# Fitting a nanobody to a carboxypeptidase regulatory-like domain

How can a binder grip a surface where greasy side chains, charges and exposed backbone lie side by side? It must bury the nonpolar groups without stranding the polar ones. That is the problem posed by this carboxypeptidase regulatory-like domain-containing protein from Planctomycetia. All structures and binding effects below are computed, not measured in a laboratory.

Target: MTHLRTLAAGLALAAAGCGSGPVPVSGTVTRNGDPLPAGYVTFEPDPAAGTTGPGATAPVQNGAFALPPDHAVAPGKYLVRIGPPMLGSGSDKALAATAFKPWETTAEVPPGGGTLAFDVPAKP

Starting nanobody: QVQLQESGGGVVGPGGSLRLACAFSGRLPSNTAIAWFRQTPGEERDFVAAIWLVGGLTSYGDFVEGRFTITRDNAKNTVNLQMNFLKPEDTADYYCAAVTWTLSGGLKYYWGQGTQVTVSS

Numbering runs sequentially along each chain, not by an antibody scheme. Residues belong to the binder unless marked as the target's. Each variant is built on, and compared with, the baseline: the best design so far.

## The three binding loops

The Val54Ile/Leu103Asp variant is predicted to engage the target far more strongly than the starting design. In CDR2, Ile54 keeps valine's backbone hydrogen bond to target Thr57, trading contact with target Thr42 for Glu44 and Ala56. In CDR3, Asp103 grazes target Lys101, a plausible charge partner, where leucine had no steady contact. Neither swap can take sole credit, and both enter the baseline.

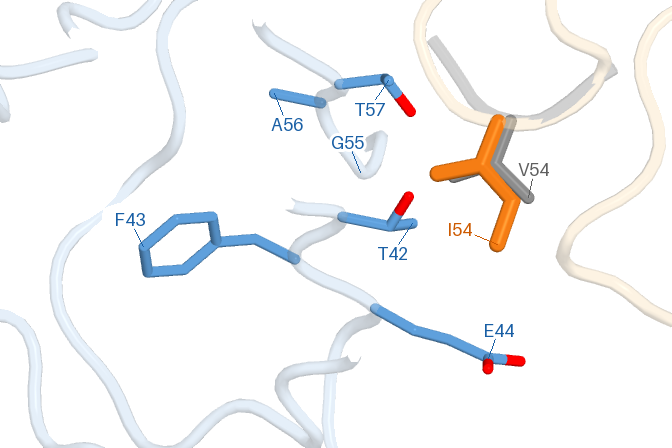
Val54Ile beside target Thr42, Glu44 and Thr57, with the old side chain gray, the new one orange and target residues blue. These views use one predicted model apiece and draw its polar contacts as dashes; some don't hold up in repeat predictions, and the text doesn't count them.

With Val99Tyr in CDR3, predicted affinity slips. Valine touches target Met86 and Leu87, whereas tyrosine keeps only Met86, and Ala50 and Trp52 lose Leu87 too. The ring is probably too bulky for this nonpolar cluster, so Val99 stays.

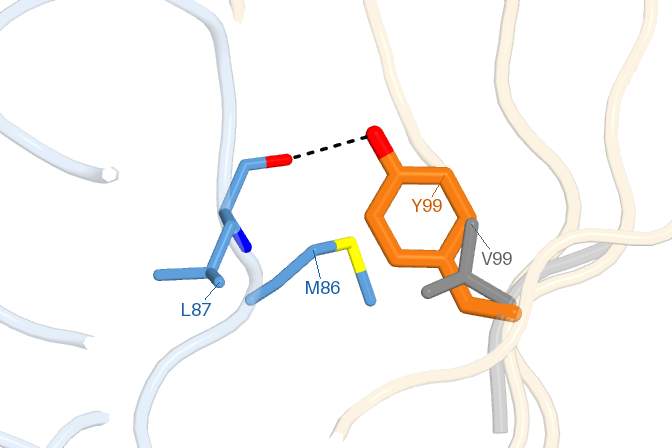
Val99Tyr with target Met86 and Leu87.

The binder carrying Asn31Tyr/Ser104Glu outperforms the baseline in predicted binding. In CDR1, Asn31 only brushes target Arg81, while Tyr31 rests against it, a pairing that suits an aromatic ring. Position 104 in CDR3 stays peripheral, moving from the fringe of target Lys101 to that of Ala99 and Phe100. Both swaps are kept.

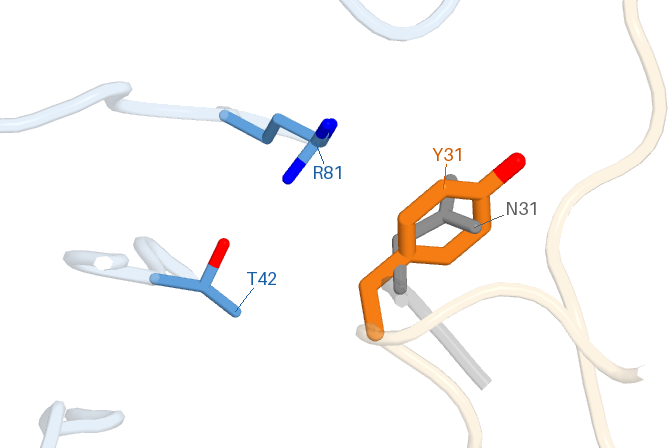
Asn31Tyr with target Thr42 and Arg81.

The Tyr31Asn/Ile54Ala variant is expected to bind far less strongly than the baseline. Asn31 still meets target Arg81. Ala54 still hydrogen-bonds to target Thr57 through its backbone, but gives up isoleucine's contacts with target Glu44, Gly55 and Ala56. Less buried surface is a likely cost, though either swap could be responsible. Neither is kept.

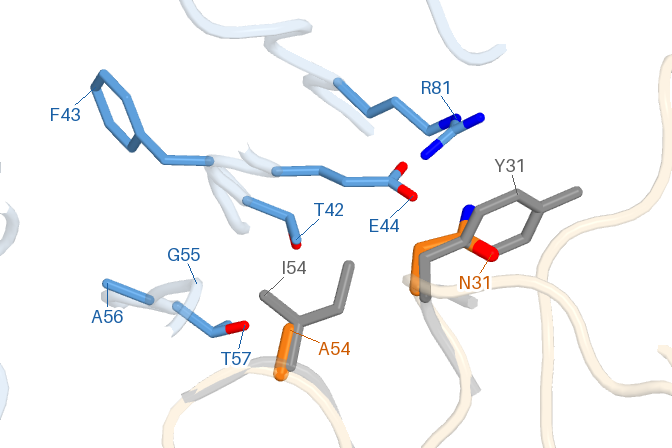
Tyr31Asn/Ile54Ala with target Glu44, Thr57 and Arg81.

When Gly105Val is made in CDR3, computed affinity climbs. Glycine skims target Pro84 and the stretch from Ala99 to Pro102, yet valine has no steady target contact. The benefit appears indirect, perhaps through a reshaped loop: Trp101 releases target Tyr40, Ile82 and Gly83, while Tyr31 gains target Tyr40, Thr42 and a hydrogen bond to the Gly83 backbone. Val105 joins the baseline.

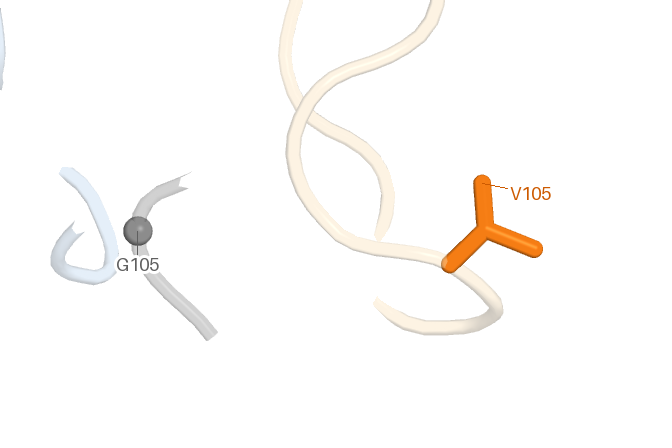
Gly105Val, with the old binder overlaid on the new pose and no target residue near enough to draw.

## CDR1 and CDR2 along the target's strands

With Tyr31Leu/Leu57Asn, the binder is predicted to fall short of the baseline. Tyr31 nestles among target Tyr40, Thr42, Arg81, Met86 and Pro102 and hydrogen-bonds to the target backbone at Gly83 and Pro84; leucine holds none of these steadily. In CDR2, Asn57 gains a hydrogen bond to the target Thr57 backbone but loses leucine's contacts with target Tyr40, Ala58 and Pro59. Either loss could matter, and both swaps are dropped.

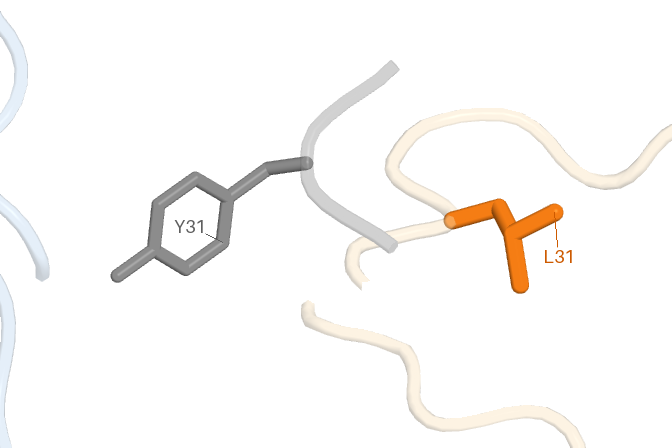
Tyr31Leu, with the old binder overlaid on the new pose and no target residue near enough to draw.

The Ile54Arg/Gly55Lys variant engages the target far more weakly in the prediction. Arg54 forms salt bridges with target Glu44 and Glu104, but sits near the like charge of target Arg81 and lacks isoleucine's backbone bond to target Thr57. Lys55 leans on target Glu44, which glycine did not reach. The pose shifts and Tyr31 loses target Tyr40 and Thr42, so the salt bridges seem poor compensation. The baseline stands.

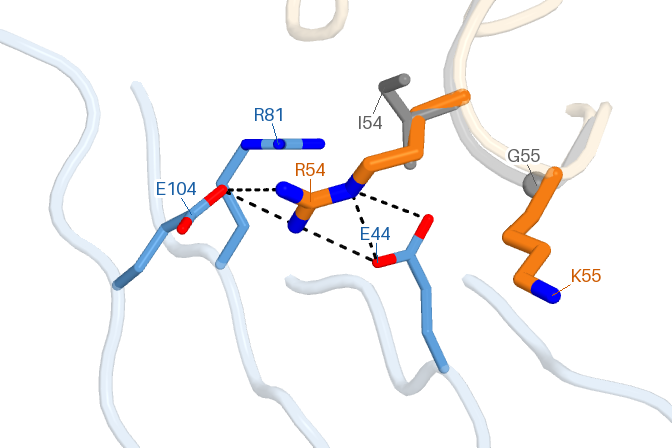
Ile54Arg/Gly55Lys with target Glu44, Arg81 and Glu104, the old binder overlaid on the new pose.

With Gly55Asn alone, modelled affinity drops steeply. Glycine only skirts the target here, while asparagine presses against target Ala56 and His71 and makes a backbone hydrogen bond to His71. Across the interface, however, Ser30 loses its bond to target Arg81, and Tyr31 loses target Tyr40 and its bond to Gly83. A side chain at 55 may disturb how the binder sits, which would also fit the lysine variant. Glycine stays.

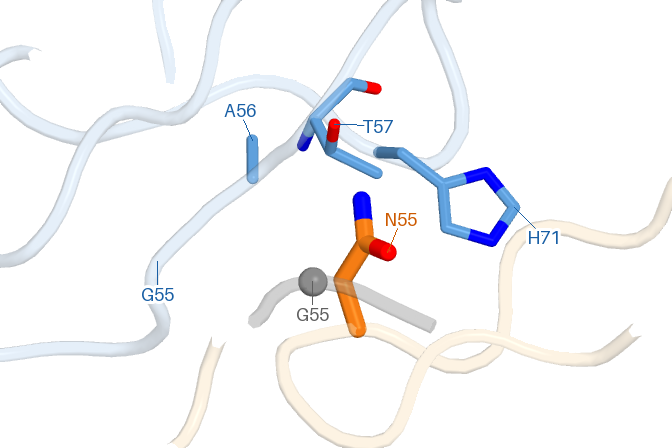
Gly55Asn with target Ala56, Thr57 and His71.

## The faces around target Arg81 and Thr57

The binder carrying Ser30Glu/Trp101Tyr badly underperforms the baseline in predicted binding. Ser30 hydrogen-bonds to target Arg81, but Glu30 only grazes target Glu44, a like charge. Tyr101 gives up tryptophan's contacts with target Ala99, Phe100 and Lys101 and bonds to the Pro84 backbone. It may be intruding on Tyr31, which loses target Tyr40, Thr42 and its Gly83 bond. Neither swap is kept.

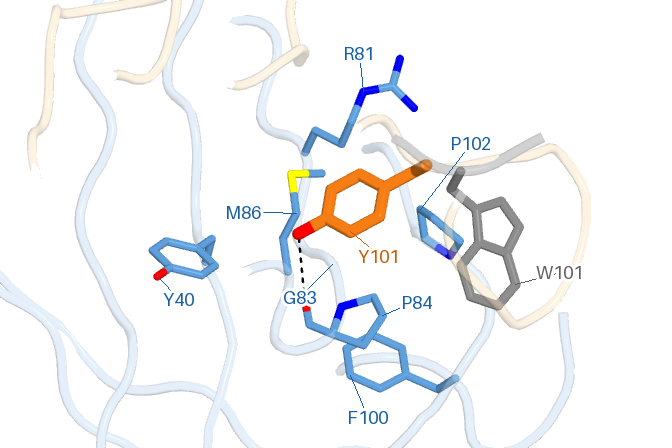
Trp101Tyr with target Gly83, Pro84, Phe100 and Pro102.

The Tyr31Asn/Ile54Ala variant, now built on the Val105 baseline, is again predicted to bind far less strongly. It removes the extensively engaged Tyr31 ring and the isoleucine that covers target Thr42, Glu44 and Gly55. No reliable pose emerges, so the new contacts cannot be read, and the pair is set aside.

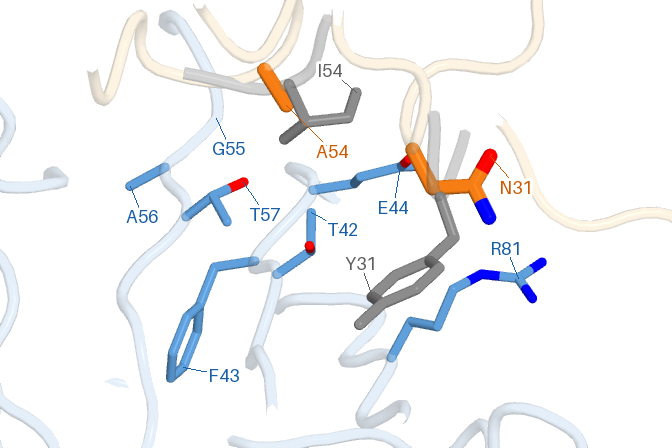
Tyr31Asn/Ile54Ala with target Thr42, Glu44, Thr57 and Arg81.

When Leu57Phe is made, expected affinity is roughly preserved. Phenylalanine keeps target Tyr40, Thr57 and Pro59, exchanging Ala58 for Pro68. This patch seems to accept either hydrophobic shape. With no clear gain, Leu57 remains.

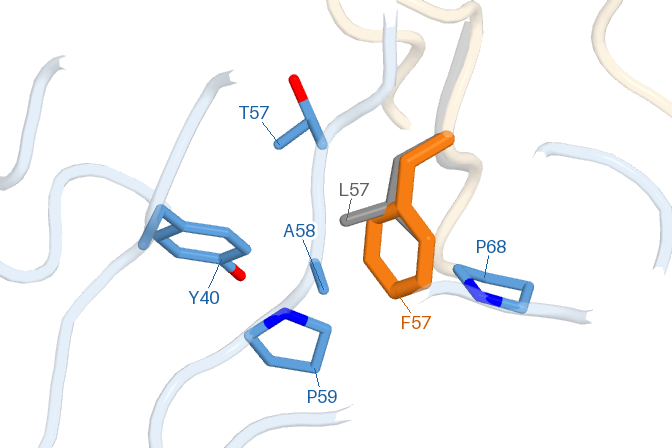
Leu57Phe with target Tyr40, Thr57, Pro59 and Pro68.

The binder carrying Ile54Val about matches the baseline in computed binding. Valine loses target Glu44 but retains Thr42, Gly55 and the backbone bond to Thr57. Isoleucine's extra carbon therefore matters little here, hinting that Asp103 contributed to the earlier joint gain. Ile54 stays.

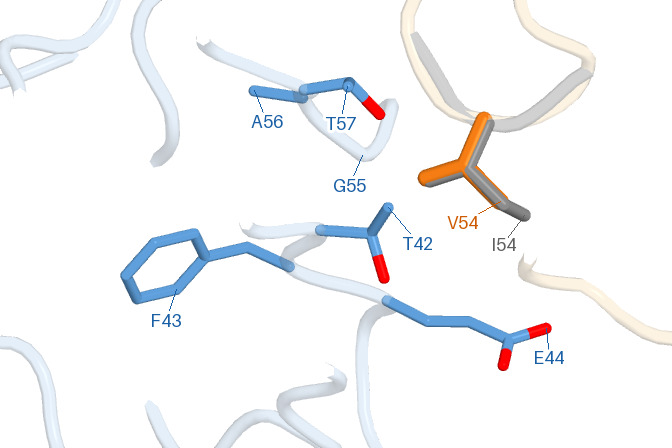
Ile54Val with target Thr42, Glu44, Gly55 and Thr57.

## CDR1 and CDR3 around target Gly83 and Pro84

The Ser30Ala/Tyr31Asp variant is modelled as engaging the target far less strongly. Alanine cannot make serine's hydrogen bond to target Arg81. Asp31 bonds to target Tyr40 and touches Arg81, but lacks tyrosine's reach to target Gly83, Pro84, Met86 and Pro102. An opposite charge beside the arginine apparently cannot offset these combined losses, and both swaps are dropped.

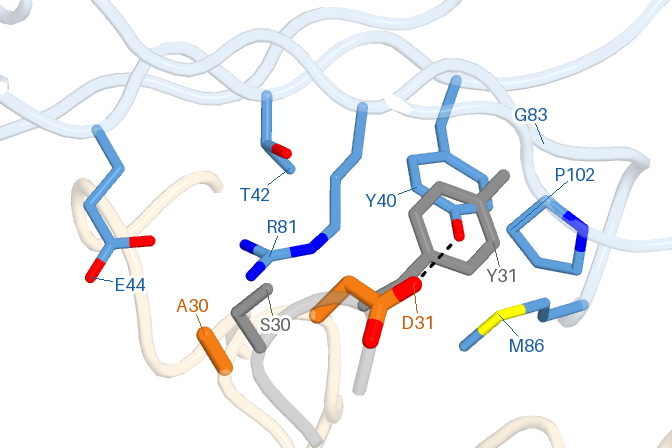
Ser30Ala/Tyr31Asp with target Tyr40, Glu44, Arg81 and Gly83.

With Thr100Pro/Trp101Tyr, predicted affinity declines. Proline loses threonine's faint touch on target Met86, and Tyr101 again leaves target Ala99, Phe100 and Lys101 while bonding to the Pro84 backbone. The pose shifts, and Tyr31 loses target Tyr40 and Gly83. Competition between the tyrosines is again plausible, though proline could also distort CDR3. The baseline is unchanged.

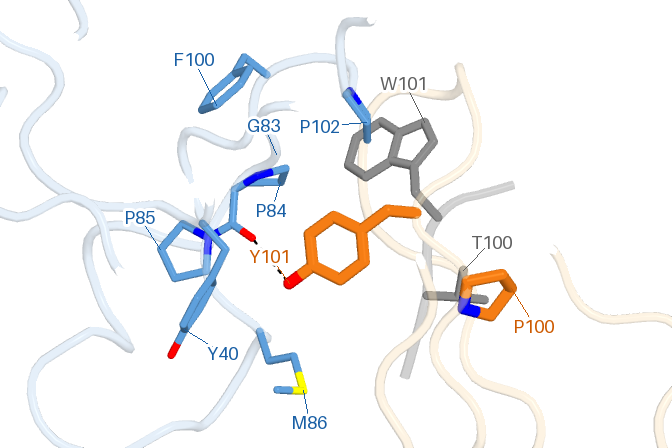
Thr100Pro/Trp101Tyr with target Gly83, Pro84, Phe100 and Pro102.

The binder carrying only Tyr31Asn falls far below the baseline in predicted binding. Asparagine retains just target Arg81, without tyrosine's hydrogen bonds to the target backbone. Trp52 also loses target Thr42, and Trp101 loses target Pro84. This swap isolates position 31, where tyrosine seems both to fill the site and to support its neighbours. Tyr31 stays.

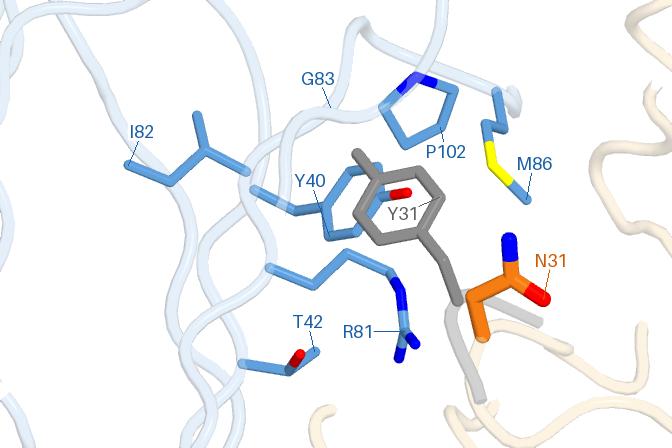
Tyr31Asn with target Tyr40, Arg81, Gly83 and Met86.

## What this target wants

The best design carries Asn31Tyr/Val54Ile/Leu103Asp/Ser104Glu/Gly105Val. It is predicted to bind far better than the start, with a confidently modelled interface.

Final nanobody: QVQLQESGGGVVGPGGSLRLACAFSGRLPSYTAIAWFRQTPGEERDFVAAIWLIGGLTSYGDFVEGRFTITRDNAKNTVNLQMNFLKPEDTADYYCAAVTWTDEVGLKYYWGQGTQVTVSS

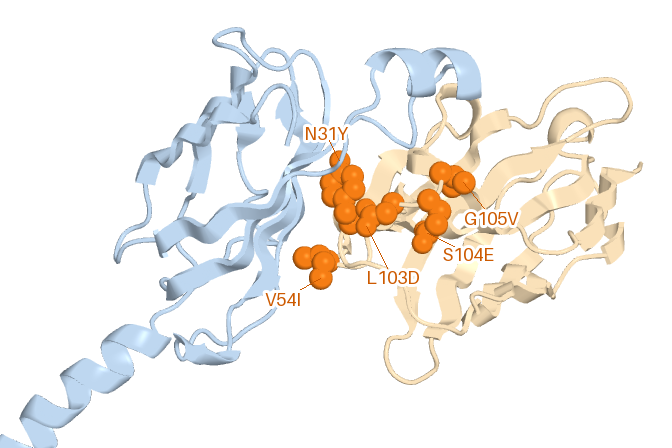
The final complex, with the target pale blue, the binder pale orange and side chains that differ from the start as orange spheres.

The predictions favor tyrosine at 31, with a ring to lie between target Tyr40, Arg81 and Met86 and a hydroxyl to reach the backbone. Beside it, Ser30 bonds to target Arg81. In CDR2, they favor isoleucine or valine at 54, glycine at 55, and leucine or phenylalanine at 57.

Target Met86 and Leu87 sit in a nonpolar cradle that includes Phe47, Ala50, Trp52 and a compact Val99. Trp101 covers target Ala99 to Pro102, Asp103 forms a salt bridge with target Lys101, and Val105 seems to help indirectly. Support for Ser30, Trp101, Asp103 and Glu104 comes only from paired swaps.

The predictions argue against smaller residues at 31, a bulky ring at 99, side chains at 55 and the basic pair at 54 and 55. Above all, they disfavor new polar contacts that come at the expense of Tyr31's fit.